The starting design is a helical minibinder of 67 residues that rests its first and third helices against a bacterial hemerythrin-like domain-containing protein.

Target sequence: MQNTLQHRINQHQLLSDLRIKLLRLHKSLLNSERISYEQVRGNVSAGELLQLAIHHEQFAWLHQLSQLIVQIDDLLHADEPVTPEDLATLTHEVRTLLTPDESGNDFAMKYDAALQRNPDVVLAHADAVMLLASN

Starting binder sequence: SLLDEALGYVRKAEVSDDPAYYLAKAAQVFRDKIAELADSKDSVEEELQKTKRQFVIVNTVAEYFKN

Co-folded model of the target and the binder:
């Protein structure tokens, strides 16, 4: 009984820690894209950034990460306990997304570029990968 | 629109000496819509998921403005 309860607490904590790492990554990537946009189009306000992040094609690739964060939030707020299968599926999806040369798809290309140009992205990436490697 | 309402609050935050209050109001616009869609028998799952993604995005933007 205590082993099962402790196991569910550990899974919930891991998912919560992963959420924090992915939010940090999301912030760094949004900032990286904002900087690239501003080099061409000029400075943007917070309101303009919100509009761009939601509607502009240059930012659309980030929505895959936004969706993973939604999935984590849904699991953390569900009435049912997080299962090992839910955690394994989600961590697999995150590992796949964060692997730079896996498929050559649009996300992979843009993510790799962000890693090359923004040290905050590198730090957030490393934190997420380290968390996943220890589990 | 939902985004226009949230943008109104973000713009108020930009000129306020209490920007955290207005950024919370902007995020609340999406949170309230999520609750409405989640309770509706006729809601489209795609719209709910889209609104949840937008909620994540507005909170990310708010983190820049707070810092």
């Amino acid at each position: 009984m205590q082993n099962t309860l402790q196991h569910r607490i550990n899974q919930h904590q891991l998912l919560s820690d992963l959420r924090i790492k992915l939010l940090r990554l999301h912030k760094s990537l949004l900032n990286s894209e904002r900087i690239s946009y501003e080099q061409v189009r000029g400075n943007v306000s917070a309101g303009e950034l919100l509009q761009l992040a939601i509607h502009h094609e240059q930012f659309a690739w980030l929505h895959q990460l936004s969706q993973l964060i939604v999935q984590i939030d849904d699991l953390l707020h569900a009435d049912e306990p997080v299962t090992p299968e839910d955690l394994a599926t989600l961590t697999h999806e995150v590992r796949t997304l964060l692997t730079p040369d896996e498929s050559g798809n649009d996300f992979a290309m843009k993510y790799d570029a962000a890693l090359q140009r923004n040290p905050d992205v590198v730090l957030a990436h490393a934190d997420a990968v380290m968390l996943l490697a220890s589990n | 629109s939902l985004l226009d309402e949230a943008l109104g609050y973000v713009r108020k935050a930009e000129v306020s000496d209490d920007p955290a209050y207005y950024l919370a109001k902007a995020a609340q616009v999406f949170r309230d819509k999520i609750a409405e869609l989640a309770d509706s028998k006729d809601s489209v799952e795609e719209e709910l998921q889209k609104t949840k993604r937008q909620f994540v995005i507005v909170n990310t933007v708010a983190e820049y403005f707070k810092n």

On binder helix 1, L3, L7 and V10 cover a patch formed by target A46, G47, L50, I54 and H55, while binder E14 hydrogen-bonds to target S45 and the neighboring backbone. Helix 3 runs from polar contacts with target Q67 and D74, across I54 and L50, to K27, L30 and N31. However plausible they seem, all the structures and binding outcomes here are computed, not measured.

## Variant 1

Is the L7F + F30N variant predicted to out-bind the starting design?

Result: No, it falls far short. Binder L7 lies against target G47 and L50, while F30, on helix 2, only grazes target I54. The variant cannot be placed reliably, so there are no new contacts to compare. Crowding at position 7 or a destabilized binder core could each be responsible.

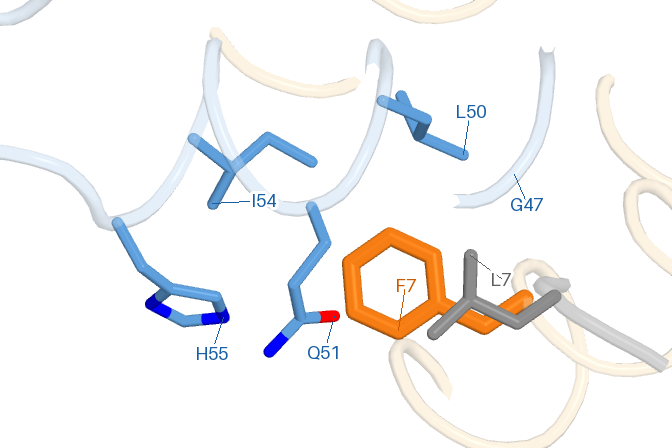
L7F beside target G47, L50 and I54, with the old side chain gray, the new one orange and target residues blue. Dashes in these pictures mark polar contacts in a single prediction; the text counts only contacts that most of the models share.

## Variant 2

Does Y64I make for a better or a worse predicted binder?

Result: A better binder, and the new running best. On helix 3, the tyrosine contacts target K27, L30 and N31 and hydrogen-bonds to the backbone of K27 and N31. Isoleucine keeps the packing without those bonds, suggesting that a compact nonpolar group suits this spot. Elsewhere, binder F65 gains contact with target S45, and E14 loses its bond to target A46.

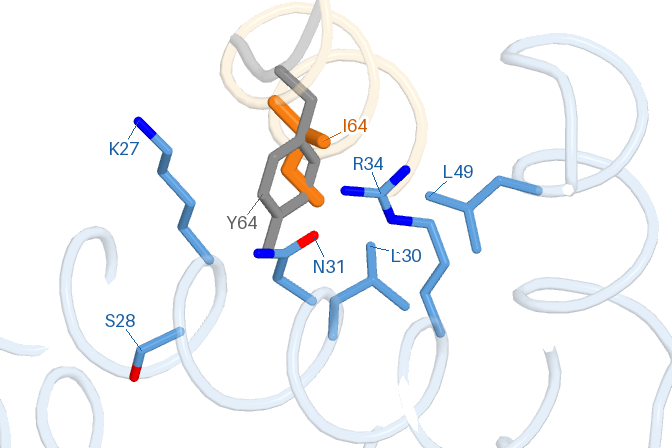
Y64I beside target K27, L30 and N31.

## Variant 3

Briefly, what does L7I do to predicted binding?

Result: It impairs it. This helix 1 residue keeps target L50 but trades G47 for Q51. Isoleucine branches closer to the backbone than leucine and may fit less well over the glycine. Binder E14 regains its bond to target A46, evidently without making up the difference.

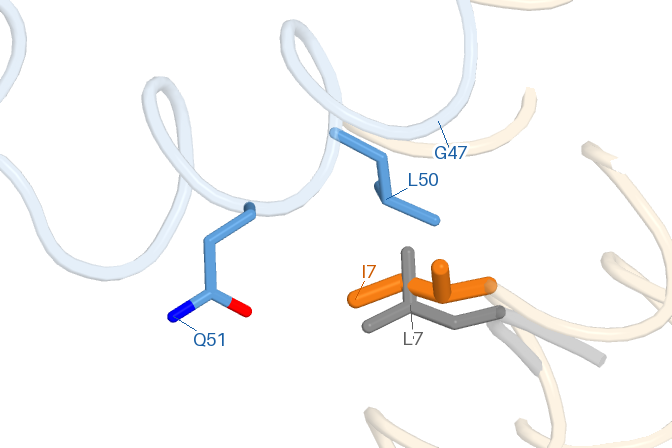
L7I with target G47, L50 and Q51.

## Variant 4

Put plainly, is R53K + V56L expected to help or harm binding?

Result: It harms it greatly. On helix 3, lysine loses arginine's packing and hydrogen bond with target Q67 and lies against H63 and S66. Leucine at 56 keeps target I69 and also reaches H26 and S66. Losing Q67 or crowding the interface could explain the drop, but the pair does not separate them.

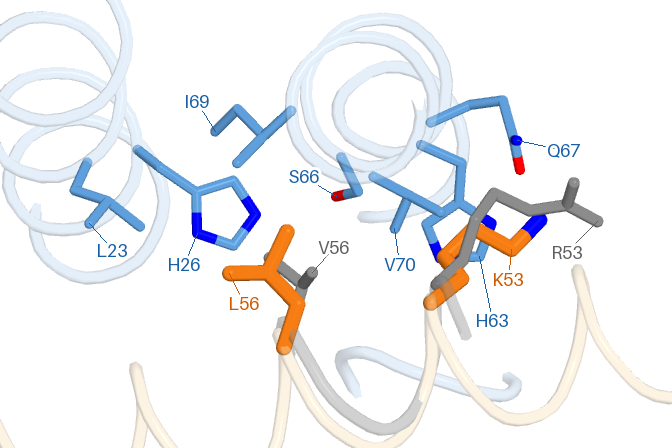
R53K + V56L among target H26, H63, S66, Q67 and I69.

## Variant 5

Can K52V + I57L beat the running best in predicted binding?

Result: No, it falls short. Valine at 52 still meets target V70 but cannot form lysine's salt bridge to D74. Further along helix 3, leucine at 57 keeps target I54 and adds A53. The missing charge pair is a likely cost, though the leucine may contribute.

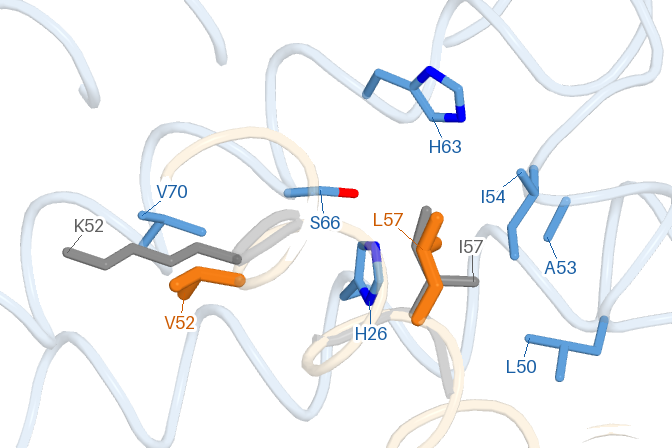
K52V + I57L near target A53, I54 and V70.

## Variant 6

Should we expect a better or a worse binder from Q49T + I64E?

Result: A far worse binder. The shorter threonine at 49 loses the hydrogen bond to target Q67. Glutamate at 64 keeps target N31 and forms a salt bridge with R34, but leaves K27 and L30. A new charge pair may be poor compensation for nonpolar packing, although neither mutation is tested alone.

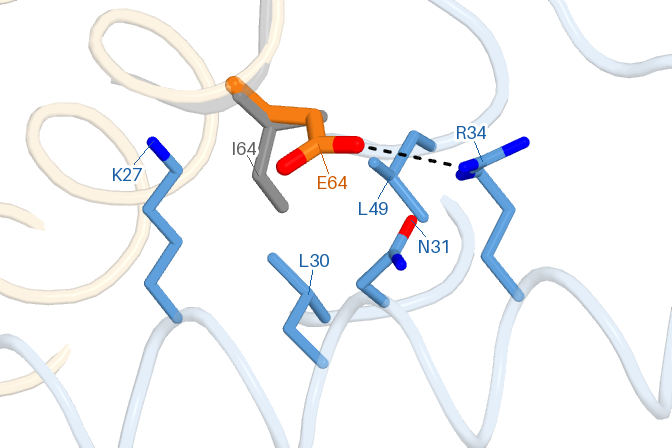
I64E with target K27, L30, N31 and R34.

## Variant 7

In short, how does E14L + Q54M affect modelled binding?

Result: It impairs it. Leucine cannot reproduce the hydrogen bonds from binder E14 to target S45 and the G47 backbone, and only brushes the surface. Methionine at binder position 54 meets target I54 just as glutamine does, so suspicion falls mainly on position 14.

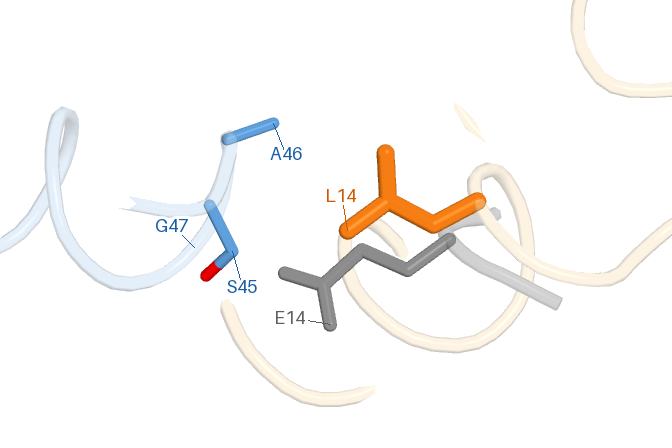
E14L beside target S45, A46 and G47.

## Variant 8

Does E14H help or harm predicted binding?

Result: It harms it. Histidine loses the bonds to target S45 and G47 and finds no lasting contact in return. This single mutation isolates the value of the glutamate. Target A46 and G47 begin a helix, where exposed backbone NH groups probably welcome a negatively charged carboxylate.

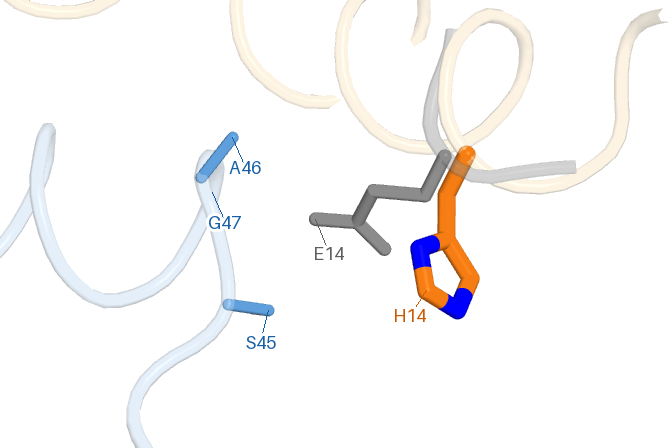
E14H facing target S45, A46 and G47.

## Variant 9

Is E14D + F65M predicted to out-bind the running best?

Result: No, it falls far short. Aspartate keeps the bond to target S45 but engages the backbone of A46 instead of G47. Near the end of helix 3, methionine retains target A46 and L49 while losing the phenyl ring's contacts with R34 and S45. Binder V61 also loses target A46. Shorter reach and thinner packing may both matter.

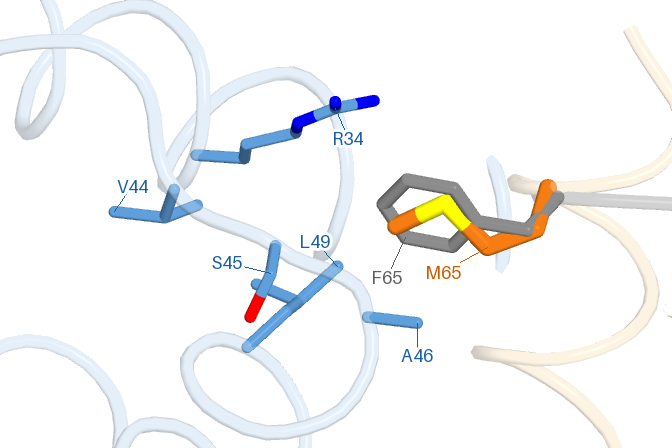
F65M among target R34, S45, A46 and L49.

## Variant 10

Does D39N + V58F give a better or a worse binder in the modelling?

Result: A better binder, so both mutations join Y64I in the running best. Position 39, on helix 2, has no persistent target contact as either residue. Position 58 rests on target L50 before and after, and the larger ring may cover that leucine more fully, though an indirect effect of D39N remains possible. Binder E14 recovers its bond to target A46, while V10 loses target G47.

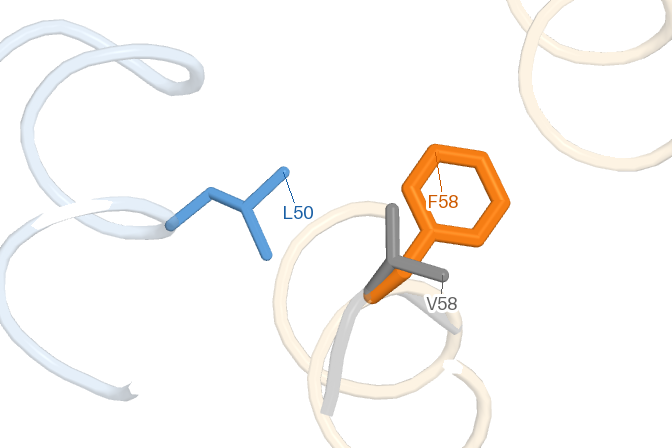
V58F next to target L50.

## Variant 11

Briefly, what is the predicted effect of E14L + R53T on binding?

Result: It impairs it. Leucine again removes the hydrogen bonds around target S45. Threonine at 53 keeps target S66 but loses Q67, and binder Q49 loses its bond to Q67 too. Both binding helices give up polar contacts, and either loss could account for the decline.

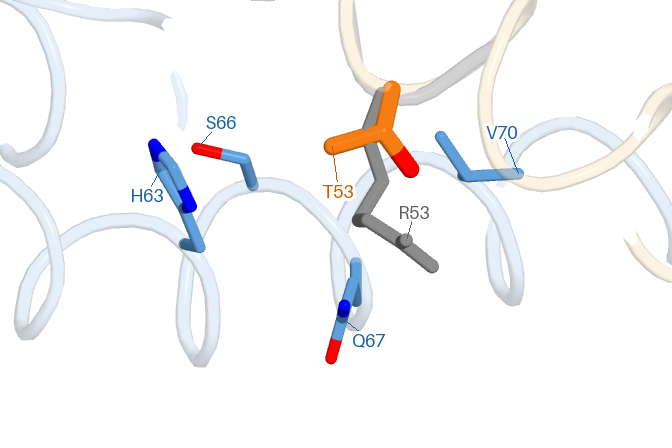
R53T near target S66 and Q67.

## Variant 12

Plainly, should we expect F58G + V61A to help or harm binding?

Result: It harms it severely. Binder F58 covers target L50, and V61 sits against target A46, L49 and L50. Their small replacements scarcely reach the target, probably leaving this hydrophobic patch poorly filled. Glycine may also weaken helix 3 by making its backbone more flexible.

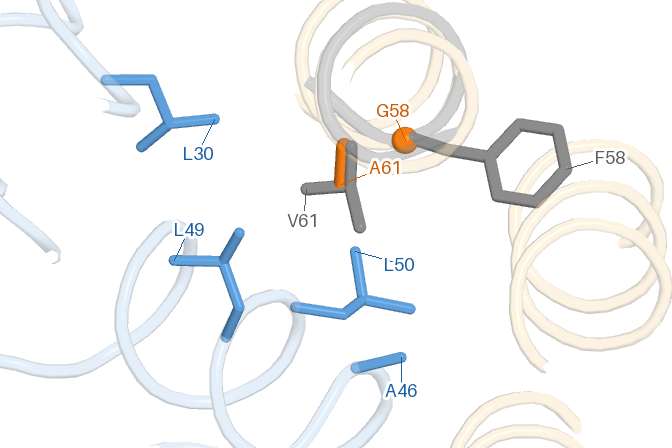
F58G + V61A with target L30, A46, L49 and L50.

## Variant 13

Can V56S + V61S out-bind the running best in the predictions?

Result: No, it falls far short. Position 56 exchanges target S66 and I69 for V70, and serine at 61 makes only glancing contacts in place of valine's packing. The binder shifts, with L3 and L7 both losing target L50. Small polar side chains seem unable to seat helix 3 as the valines do.

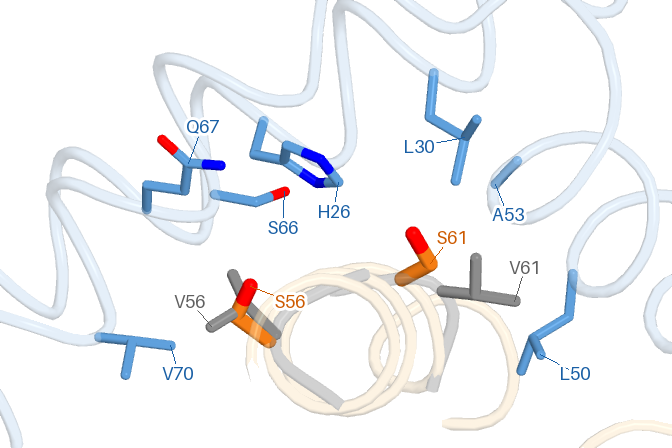
V56S + V61S near target H26, L30, L50 and V70, with the old binder laid onto the new pose.

## Variant 14

Is the binder predicted to be better or worse with S43D + K66F?

Result: Better, and both mutations enter the running best. Binder loop position 43 has no stable target contact either way. At the end of helix 3, phenylalanine replaces an unengaged lysine and settles against target A46, which binder E14 now also leans on. Extra nonpolar coverage is a plausible reason, but S43D may share the credit.

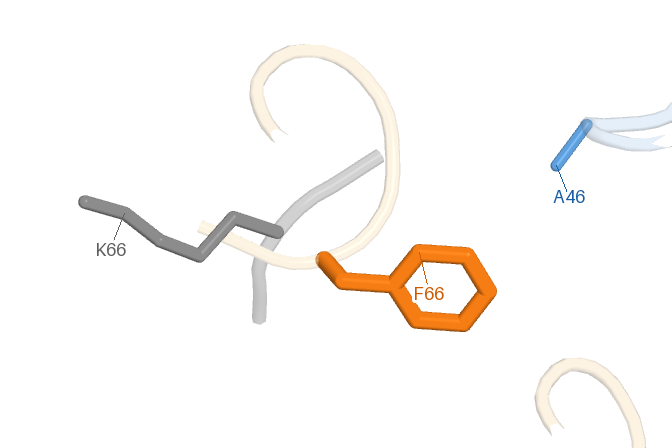
K66F beside target A46.

## Variant 15

In brief, what does Q49I + F58L do to computed binding?

Result: It has little effect, and the running best stays. Isoleucine gives up the hydrogen bond to target Q67, while leucine maintains contact with target L50. Unless opposing effects cancel, the bond from Q49 is dispensable and position 58 need not be aromatic.

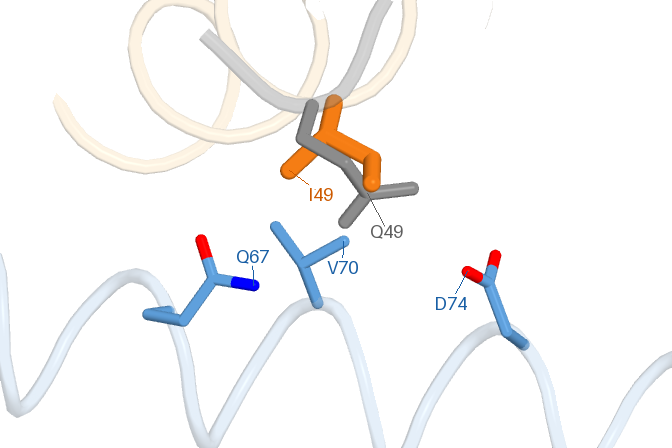
Q49I near target Q67, V70 and D74.

## Variant 16

Does Q49H + E63W help or harm modelled binding?

Result: Neither, really, so the pair is not kept. Histidine loses the bond to target Q67 and only skims the surface. Tryptophan at 63 keeps glutamate's contact with target K27 and extends to L23 and R24. That broader footprint brings no clear net benefit here.

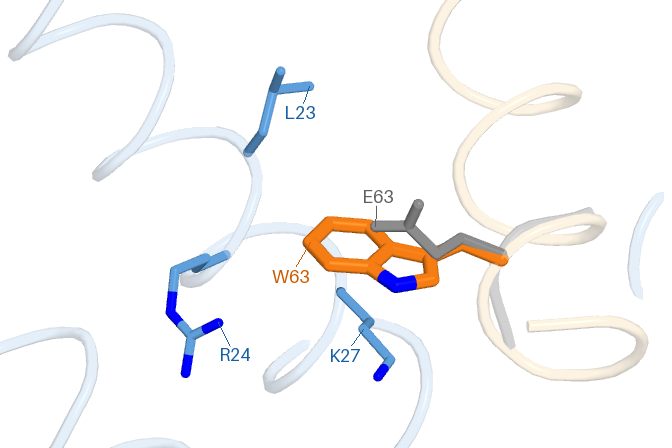
E63W alongside target L23, R24 and K27.

## Variant 17

Is V56I expected to out-bind the running best?

Result: No, it ties, and valine stays. Both side chains lie against target S66 and I69, and binder Q49 gains a hydrogen bond to target D74. Isoleucine shares valine's branching near the backbone, which may explain why its extra carbon is tolerated.

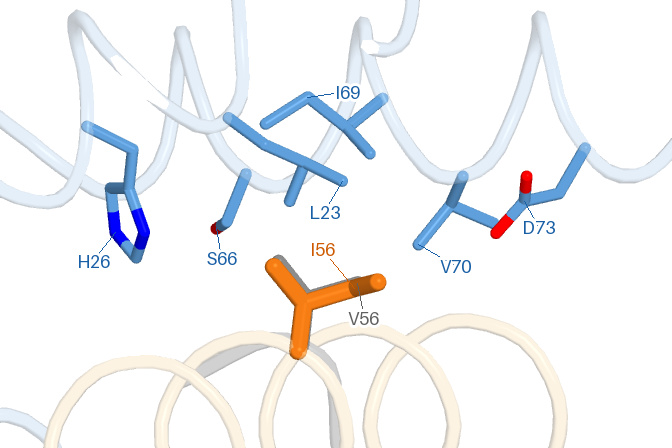
V56I among target S66, I69 and V70.

## Variant 18

Does R53M + V56I yield a better or a worse predicted binder?

Result: Neither; it stays comparable and is not carried forward. Methionine lies along target H63, S66 and Q67, while isoleucine keeps I69 but loses S66. Binder positions 49 and 53 both lose their hydrogen bonds to Q67. Since V56I alone ties, a long side chain reaching Q67 may matter more at 53 than arginine's charge.

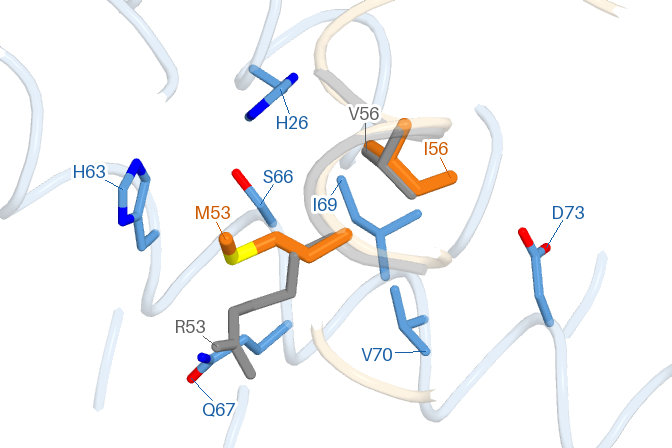
R53M + V56I with target H63, S66, Q67 and I69.

## What the target wants

The best design overall is variant 14, carrying D39N + S43D + V58F + Y64I + K66F. It is predicted to bind far better than the start, and its interface is modelled with confidence.

Final binder sequence: SLLDEALGYVRKAEVSDDPAYYLAKAAQVFRDKIAELANSKDDVEEELQKTKRQFVIFNTVAEIFFN

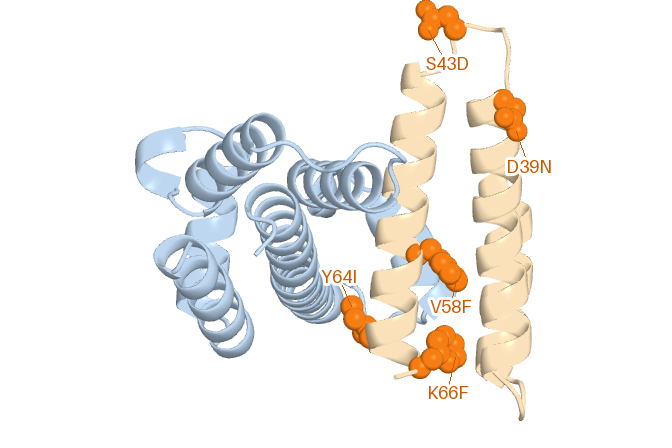
The final complex, with the target pale blue, the binder pale orange and side chains that differ from the start as orange spheres.

The predictions favor well-fitted nonpolar coverage of target A46, L49, L50 and I54. On the binder, that means leucine at 7, valine at 61, phenylalanine or perhaps leucine at 58, and phenylalanines at 65 and 66. Alongside, they favor isoleucine at 64 against target L30, and valine or isoleucine at 56 against target I69. Only positions 7, 14, 56 and 64 are tested singly, so the other preferences are less certain.

Among polar contacts, the predictions favor binder E14 at the helix start beside target S45, and probably K52 opposite target D74. Binder position 53 appears to need a long side chain such as arginine or methionine, while 49 and 63 look permissive. They argue against shrinking the central hydrophobic residues, making them polar or charged, reshaping L7, or giving up the glutamate at 14.